Side-chain replacements in an antibody Fv directed at a Fictibacillus L,D-TPase domain

A tyrosine at the very end of the target sequence offers both an aromatic ring and backbone hydrogen-bonding groups at a site made largely of loops and strands. The target is an L,D-TPase catalytic domain-containing protein from Fictibacillus, possibly a single domain of it. All structures and binding effects here are model predictions, and experiments might show otherwise.

Target sequence: MPAVIGKNGISPAKKEGDGKSPAGIYDIGRSFGTVKKPSGITLKYTKTDQYDYWVDDVTSKDYNKWIVYKGDPNKRWKSFERMQLEPLYHYGAVIEYNMDPIVKGDGSAIFFHVWRASDKPTAGCTATSKENVLQLLRWMDPSKKPVFIQGTEKQMKEMY

Starting antibody Fv: VH: EVQLVQSGAEVKKPGESLKISCKGSGYTSTTYGIGWVRQMPGKGLEWMGMIIPIISNTRYSPSFQGQVTISADKSITTAYLQWSSLKASDTAMYYCARMKLHNLLPYFDPWGQGTLVTVSS VL: DIVMTQTPLSSPVTLGQPASISCRSSQSLLLENVVILLSWLQQRPGQPPRLLIYKASNRASGVPDRFSGSGAGTDFTLKISRVEAEDVGVYYCMQTYKLPYTFGGGTKVEIK

Predicted structure:
């Protein structure tokens, strides 16, 4: 299944804004999309609306969190993602990188989502076609404890 | 609260087998490893090996390779340390610890309470 | 294997005074010029080890701010700014940069 990753490759030593995807073994968080939950998805699924944000402001206590907020986000955070407005978040899931504990500056907003194109890298997320994202979301059964594993064979061998 | 609870103290004779356990609770994440650490009486800490249960990956320190078996149950909530034939020199305190994988690579938190194994004739 | 050398072996300290513990690794613990894979553990008498510091300088949850870690490359330091009675015990550094993971020999902190 073809996929694209961060423009600066895969690293176990990621930082905010470095253009790298995280190497390692990660939990899969909630799934999400801009539409009603497609049939066959058993992951927790959030249909996004205008109040859904992911905060990537390294100076905020909300860094690397999904926040529901009805006020003006520009008065609260220096930087954030509008989850409903990003066309690439039509379907996706949270890759739980840097979330237990959250370390400010180690990287944020790492998702599995729809790609812009098969030859366009991301800023750190992992992406594939819309059809493949949906297929993977349907495959993921929370009772089977699915995990996200990313890295080169060399990295995985040396890290684990 | 995240906890690792180990099986109780053991008094054994040389040549006997033993399997001690480390059960995790208070977390739902599956992206962790369980390491085993030996502390001989009055001595420091020695890393024996670890298992990452979700991918069935087991790694041993060279000093312990072939001397013990590290495993986990099918539910992946309990890890085990096992000897097929104990020696008097296996008398020690044995700790398990959870290796966190979520952020940049591993450190161990929390630690189990320890299992004292006494091997004497 | 990466050898971890701690000094001093024993550190008797007057209550309320600072303590400083050194750890030296036989090779750099700095991964990709970004992260240092060095932890500090505390073992109080009769208790299991407890994580104090991870990634050289980050305090674990619930660890008092009188504990601080520093260092880069191969030389690392744990400081206790004001030693309290509950700080008595043995402190270990541990590297998780490369398998097999290894510990320092330990430093006993005790009250004079």
């Amino acid at each position: 299944m073809p996929a694209v990753i961060g423009k600066n490759g895969i690293s176990p030593a990621k930082k905010e804004g470095d253009g790298k995807s995280p190497a390692g073994i990660y939990d899969i968080g909630r799934s999400f999309g801009t539409v009603k939950k497609p049939s066959g998805i058993t992951l927790k699924y959030t249909k996004t609306d205008q109040y859904d944000y992911w905060v990537d402001d390294v100076t905020s206590k909300d860094y690397n969190k999904w926040i529901v907020y009805k006020g003006d986000p520009n008065k609260r955070w220096k930087s954030f993602e509008r989850m409903q407005l990003e066309p690439l978040y039509h379907y996706g899931a949270v890759i739980e990188y840097n979330m237990d504990p959250i370390v400010k500056g180690d990287g944020s907003a790492i998702f599995f989502h729809v790609w812009r194109a098969s030859d366009k890298p991301t800023a750190g997320c992992t992406a594939t076609s819309k059809e493949n994202v949906l297929q993977l979301l349907r495959w993921m059964d929370p009772s089977k404890k699915p995990v996200f594993i990313q890295g080169t064979e060399k990295q995985m061998k040396e890290m684990y | 609260e995240v906890q690792l609870v180990q099986s109780g103290a053991e008094v054994k004779k040389p040549g006997e087998s033993l399997k001690i356990s480390c059960k995790g609770s208070g977390y739902t994440s599956t992206t962790y490893g369980i390491g085993w650490v030996r502390q001989m009486p009055g001595k420091g800490l020695e890393w024996m090996g670890m298992i990452i249960p979700i991918i069935s990956n087991t790694r041993y320190s060279p000093s312990f390779q072939g001397q013990v078996t590290i495993s986990a149950d099918k539910s992946i909530t309990t890890a085990y340390l096992q000897w097929s034939s104990l020696k008097a020199s296996d008398t020690a305190m044995y700790y398990c610890a959870r290796m966190k994988l979520h952020n940049l690579l591993p450190y161990f938190d929390p630690w189990g309470q320890g299992t004292l194994v006494t091997v004497s004739s | 294997d990466i050898v971890m050398t701690q000094t001093p072996l024993s550190s008797p300290v007057t209550l309320g005074q600072p303590a400083s513990i050194s750890c030296r690794s036989s090779q750099s613990l700095l991964l990709e010029n970004v992260v240092i894979l060095l932890s500090w553990l505390q073992q109080r008498p009769g208790q299991p080890p407890r994580l104090l510091i991870y990634k050289a300088s980050n305090r674990a949850s619930g660890v008092p701010d009188r504990f601080s870690g520093s260092g880069a490359g191969t030389d690392f330091t744990l400081k206790i700014s004001r030693v309290e009675a509950e700080d008595v015990g043995v402190y270990y550094c541990m590297q998780t940069y490369k398998l097999p993971y290894t510990f320092g020999g330990g430093t006993k902190v005790e009250i004079k």

Numbering is sequential along each chain rather than by an antibody scheme. Binder residues are marked VH or VL, and all others are the target's. Each variant is compared with the parent sequence, the best design up to that point.

VH I55L + N57M replaces two CDR-H2 residues, an isoleucine resting on Ile25 and an asparagine hydrogen-bonded to the Tyr160 backbone. Predicted affinity decreases. The variant cannot be placed reliably on the target, so no contacts are available to explain the loss.

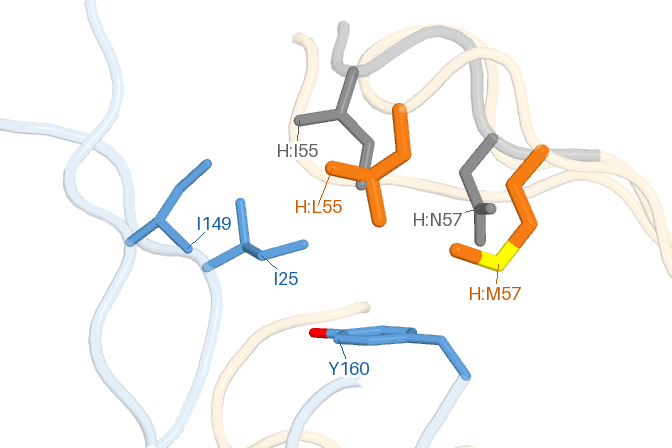
VH I55L + N57M near Ile25, Ile149 and Tyr160, with old side chains gray, new ones orange and target residues blue. Here and below, any dashes link polar atoms that lie close in one sampled model; the description keeps to bonds found in a majority of the models.

In CDR-H3, VH H102N replaces a histidine that hydrogen-bonds to Asp27 and lies against Asp100. The variant scores above the starting design and becomes the parent sequence. Asparagine keeps the Asp27 bond without the packing, which suggests that a compact hydrogen-bond donor fits between these acidic residues more easily than a ring.

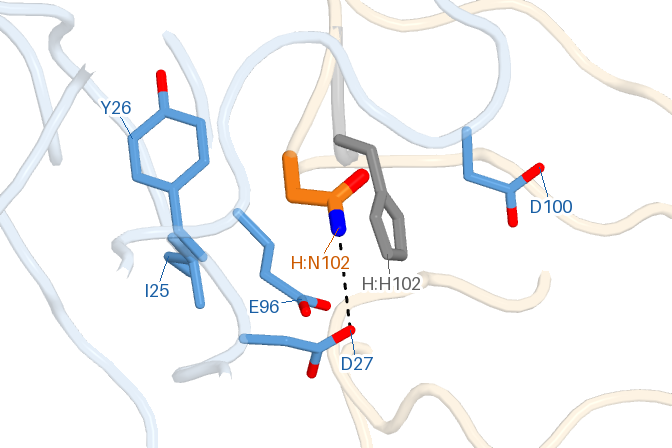
VH H102N with target Asp27, Glu96 and Asp100.

VH N57T replaces the CDR-H2 asparagine, which in the model of this parent sequence only grazes Tyr160. Predicted affinity is essentially unchanged, and the replacement is not kept. Threonine makes equally little contact, and added packing elsewhere, on Ile25 and Ala13, brings no evident benefit.

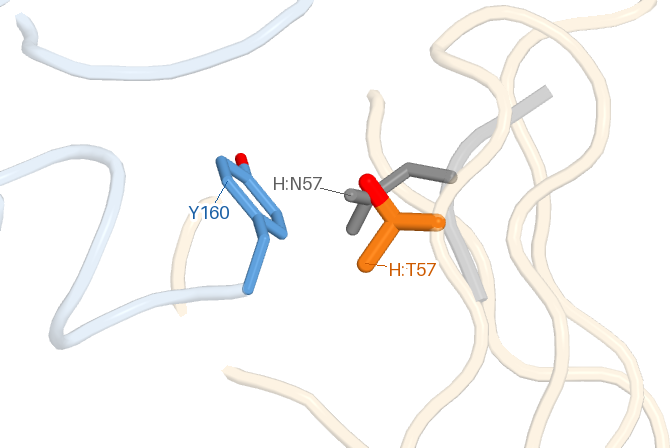
VH N57T beside target Tyr160.

VH I55L + N57L puts leucines where the isoleucine brushes Ile25 and Ile149 and the asparagine brushes Tyr160. The variant scores about level with the parent sequence, which is retained. The leucines settle against Ile25 and Tyr160, but VH Arg59 loses its bond to the Lys157 backbone and VH Leu101 leaves Ile25. The gains and losses may cancel.

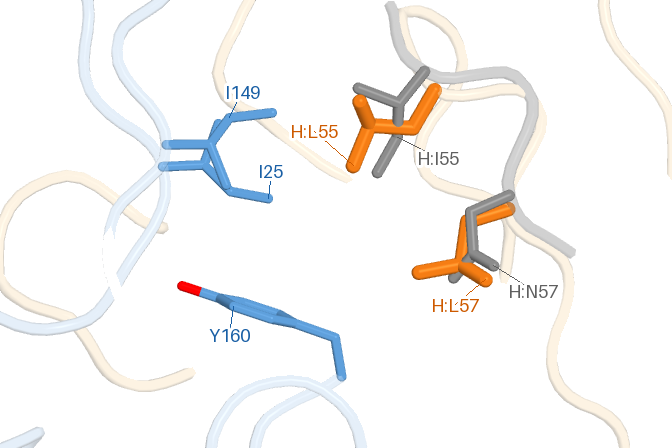
VH I55L + N57L with target Ile25, Ile149 and Tyr160.

VH I52L + L101W changes two residues that meet Tyr160, one from CDR-H2 and one from CDR-H3, the latter also touching Ile25. Predicted affinity increases, and both replacements are carried forward. Both new side chains still lie against Tyr160, and the tryptophan adds a hydrogen bond to the Met159 backbone. VH Tyr32 and VH Asn102 also gain bonds to Asp100. An indole offers a broad surface and an NH donor, a plausible advantage here, although the two replacements are not tested separately.

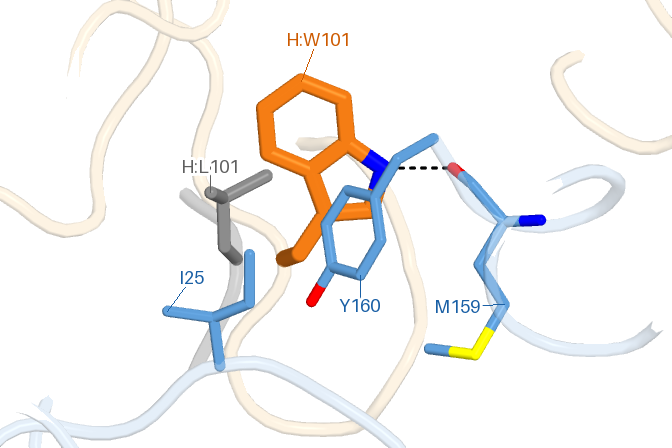
VH L101W with target Ile25, Met159 and Tyr160.

VH N57Y + W101I replaces the asparagine, here bonded to the Tyr160 backbone, and the tryptophan that engages Met159 and Tyr160. This variant is inferior by the score. Both new residues contact Tyr160, but neither hydrogen bond survives, and packing on Ile25, Val103 and Val147 is lost elsewhere. Covering the tyrosine appears to be a poor substitute for also bonding to the nearby backbone.

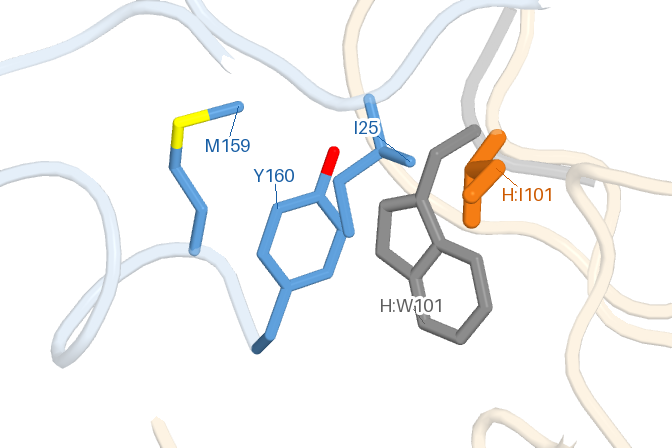
VH W101I with target Ile25, Met159 and Tyr160.

VL V34I adds one carbon to a CDR-L1 valine seated against Ala13 and Lys15. Predicted affinity decreases. Isoleucine keeps both contacts, while VH Arg59 loses its packing on Tyr160 and VH Asn103 its bond to Asn98. The local contacts do not explain the result, though the extra bulk may shift the Fv.

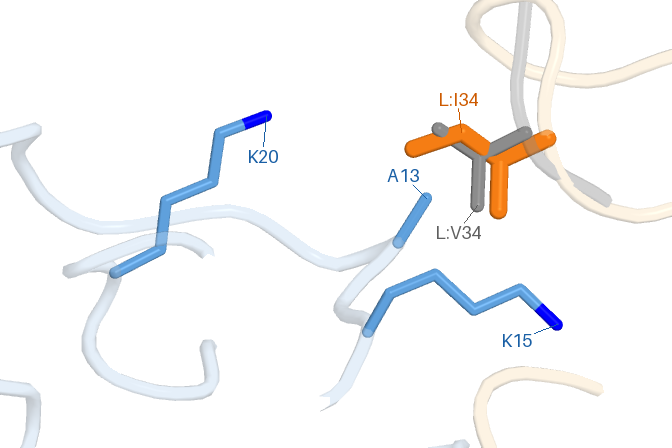
VL V34I near target Ala13, Lys15 and Lys20.

VH Y107R replaces a CDR-H3 tyrosine that scarcely reaches Pro101. The variant is superior by the score and is adopted. Arginine lies along Pro101 and hydrogen-bonds to the Asp100 backbone. Its long, flexible side chain probably reaches this loop more readily, and its positive charge may suit the acidic surroundings.

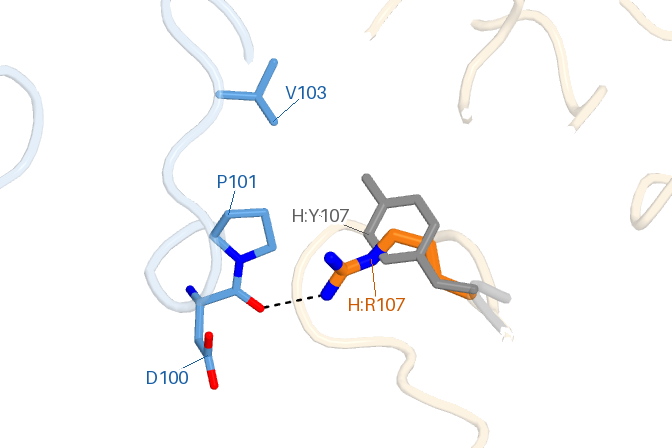
VH Y107R with target Asp100, Pro101 and Val103.

VH N102H + R107Y restores two starting residues. In the parent sequence, the asparagine makes a main-chain bond with Asn98 and rests on Asp100, the arginine covers Pro101, and both bond to the Asp100 backbone. The double reversion scores below the parent sequence. Histidine now leans on Asn98 and Val103, tyrosine finds no stable partner, and VH Asn103 trades Asn98 for Lys14 and Tyr97. Loss of the backbone bonds is a likely cause, in keeping with the two single replacements.

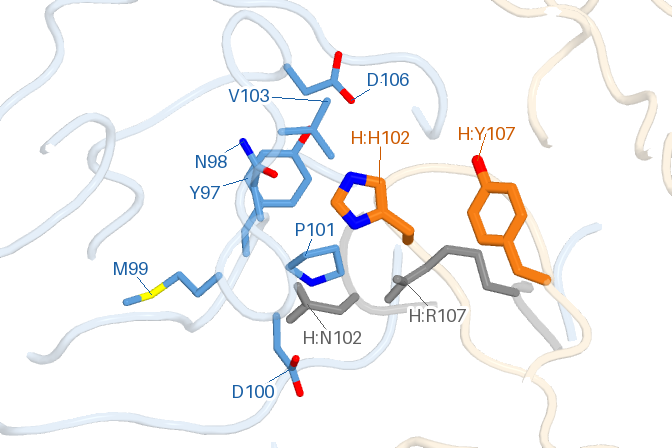
VH N102H + R107Y with target Asn98, Asp100, Pro101 and Val103.

VH P106W introduces a large ring system in place of a CDR-H3 proline that has no persistent target contact. Predicted affinity decreases. The tryptophan only skims Met159, although other CDR-H3 residues gain packing on Met159 and Tyr97. Proline restricts the backbone, so it may matter for the shape of the loop.

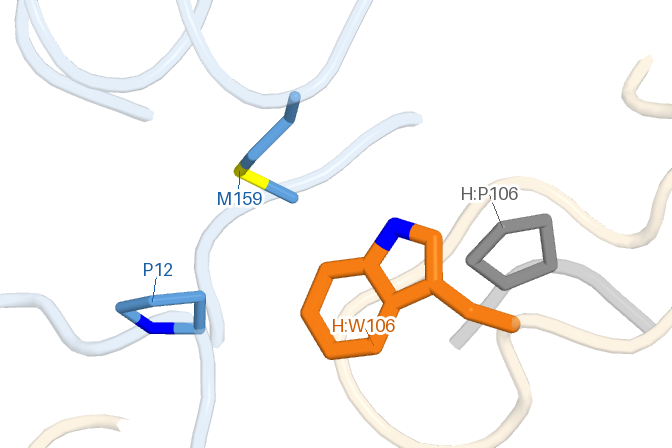
VH P106W near target Pro12 and Met159.

VH R59Q replaces the CDR-H2 arginine that lies against Tyr160 and bonds to the backbones of Lys157 and Tyr160. By the score, the variant is inferior. Glutamine preserves the Tyr160 interactions but not the bond to Lys157, suggesting that a shorter, neutral side chain cannot bridge the two.

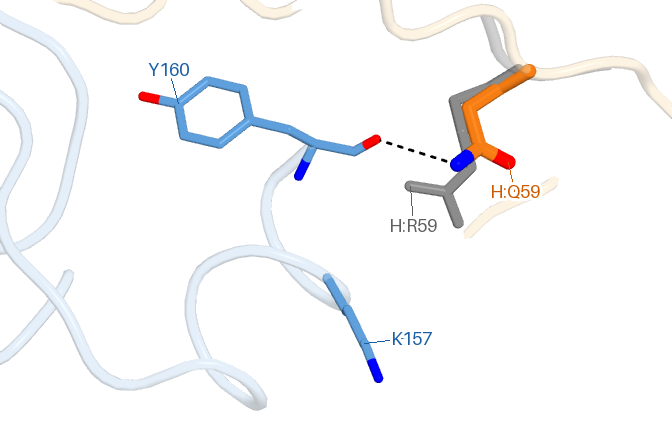
VH R59Q with target Lys157 and Tyr160.

In CDR-H1, VH T30D places an acid where threonine touches Lys145. The variant scores below the parent sequence. Aspartate forms a salt bridge with Lys145, but neighboring VH Thr31 loses contact with Val147. The charge pair may not repay that loss and the cost of stripping water from both groups.

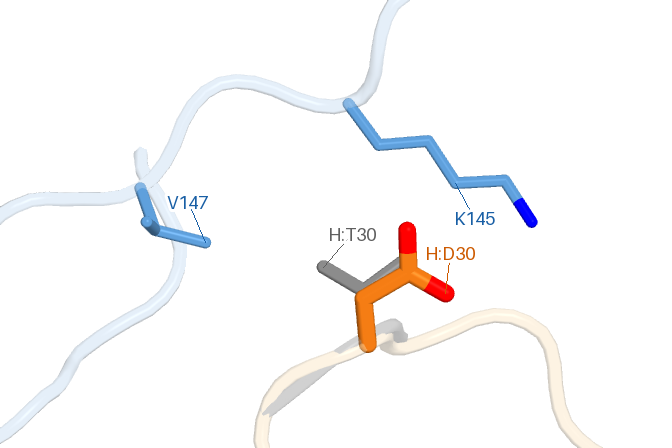
VH T30D beside target Lys145 and Val147.

VH L104G + VL Y97L removes a CDR-H3 side chain that touches Pro12, Ala13, Lys14 and target Tyr97, and replaces a CDR-L3 tyrosine with no lasting target contact. Predicted affinity increases, and both replacements enter the parent sequence. The glycine backbone hydrogen-bonds to Tyr26, while VL Leu97 also lacks a steady contact. Glycine may let the loop approach more closely or adopt a new conformation, but an indirect contribution from the VL replacement cannot be excluded.

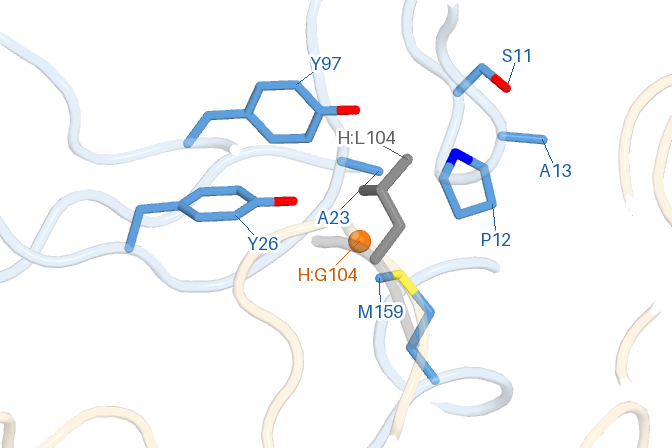
VH L104G with target Pro12, Ala13, Tyr26 and Tyr97.

VH T31V exchanges a hydroxyl for a methyl group on a CDR-H1 residue that nestles among Ile25, Tyr26, Asp27 and Val147 and hydrogen-bonds to Asp27. Predicted affinity stays about the same, and threonine is retained. Valine keeps the packing without the bond, and VH Ile54 loses touch with Val147. Shape seems to matter more here than the hydroxyl.

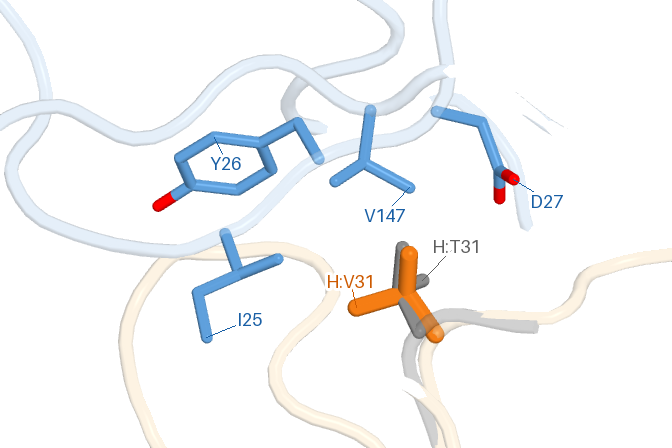
VH T31V among target Ile25, Tyr26, Asp27 and Val147.

VH R107Y + VL Y101M replaces the arginine, which now simply rests on Pro101, and a CDR-L3 tyrosine in marginal contact with Met159. The variant is inferior by the score. The new tyrosine still covers Pro101 and the methionine makes no stable contact, while VH Asn102 loses its bonds to the Asn98 and Asp100 backbones. Arginine may help position CDR-H3, as the earlier variants at this position also allow, but either replacement could contribute to the loss.

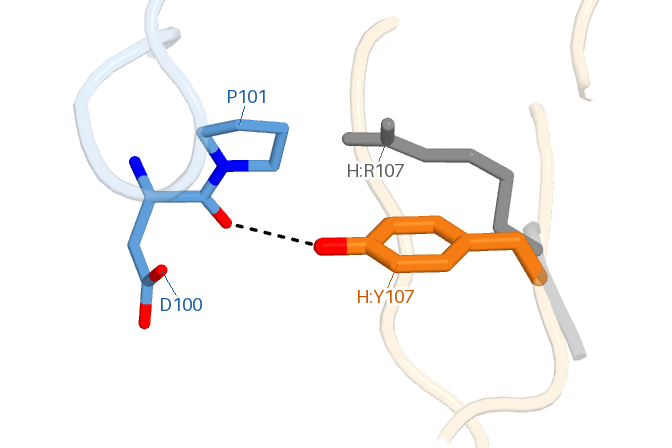
VH R107Y with target Asp100 and Pro101.

The best design carries VH I52L + L101W + H102N + L104G + Y107R and VL Y97L. It scores far above the starting design, and its interface is predicted with confidence.

Final sequence: VH: EVQLVQSGAEVKKPGESLKISCKGSGYTSTTYGIGWVRQMPGKGLEWMGMILPIISNTRYSPSFQGQVTISADKSITTAYLQWSSLKASDTAMYYCARMKWNNGLPRFDPWGQGTLVTVSS VL: DIVMTQTPLSSPVTLGQPASISCRSSQSLLLENVVILLSWLQQRPGQPPRLLIYKASNRASGVPDRFSGSGAGTDFTLKISRVEAEDVGVYYCMQTLKLPYTFGGGTKVEIK

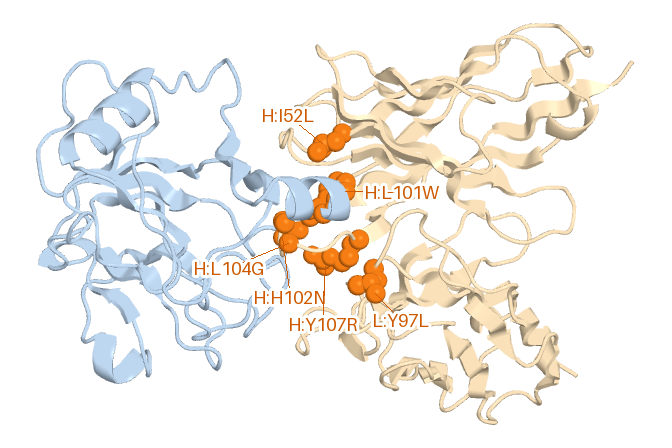
The whole final complex, with the target pale blue, the binder pale orange and side chains that differ from the start as orange spheres.

The predictions favor a binder that surrounds Tyr160 while hydrogen-bonding to the backbone at that end of the target. VH Met50 and VH Leu52 supply nonpolar surface, VH Asn57 supplies a bond, and VH Trp101 and VH Arg59 do both. Along the loop from Asn98 to Asp106, the preferred residues are a small amide at VH 102 and arginine at VH 107, accompanied by VH Asn103 and by salt bridges from VH Lys100 to Asp100 and VL Lys55 to Asp106. The strand surface around Ile25 and Asp27 accepts a small branched residue, threonine or valine, at VH 31. Aliphatic CDR-L1 residues cover Pro12 and Ala13, and glycine at VH 104 is favored near Tyr26, at least together with VL Leu97.

The predictions argue against extra bulk at VL 34, tryptophan in place of VH Pro106, glutamine in place of VH Arg59 and an acid at VH 30, even opposite a lysine. Above all, they disfavor giving up hydrogen bonds to the target backbone for packing alone.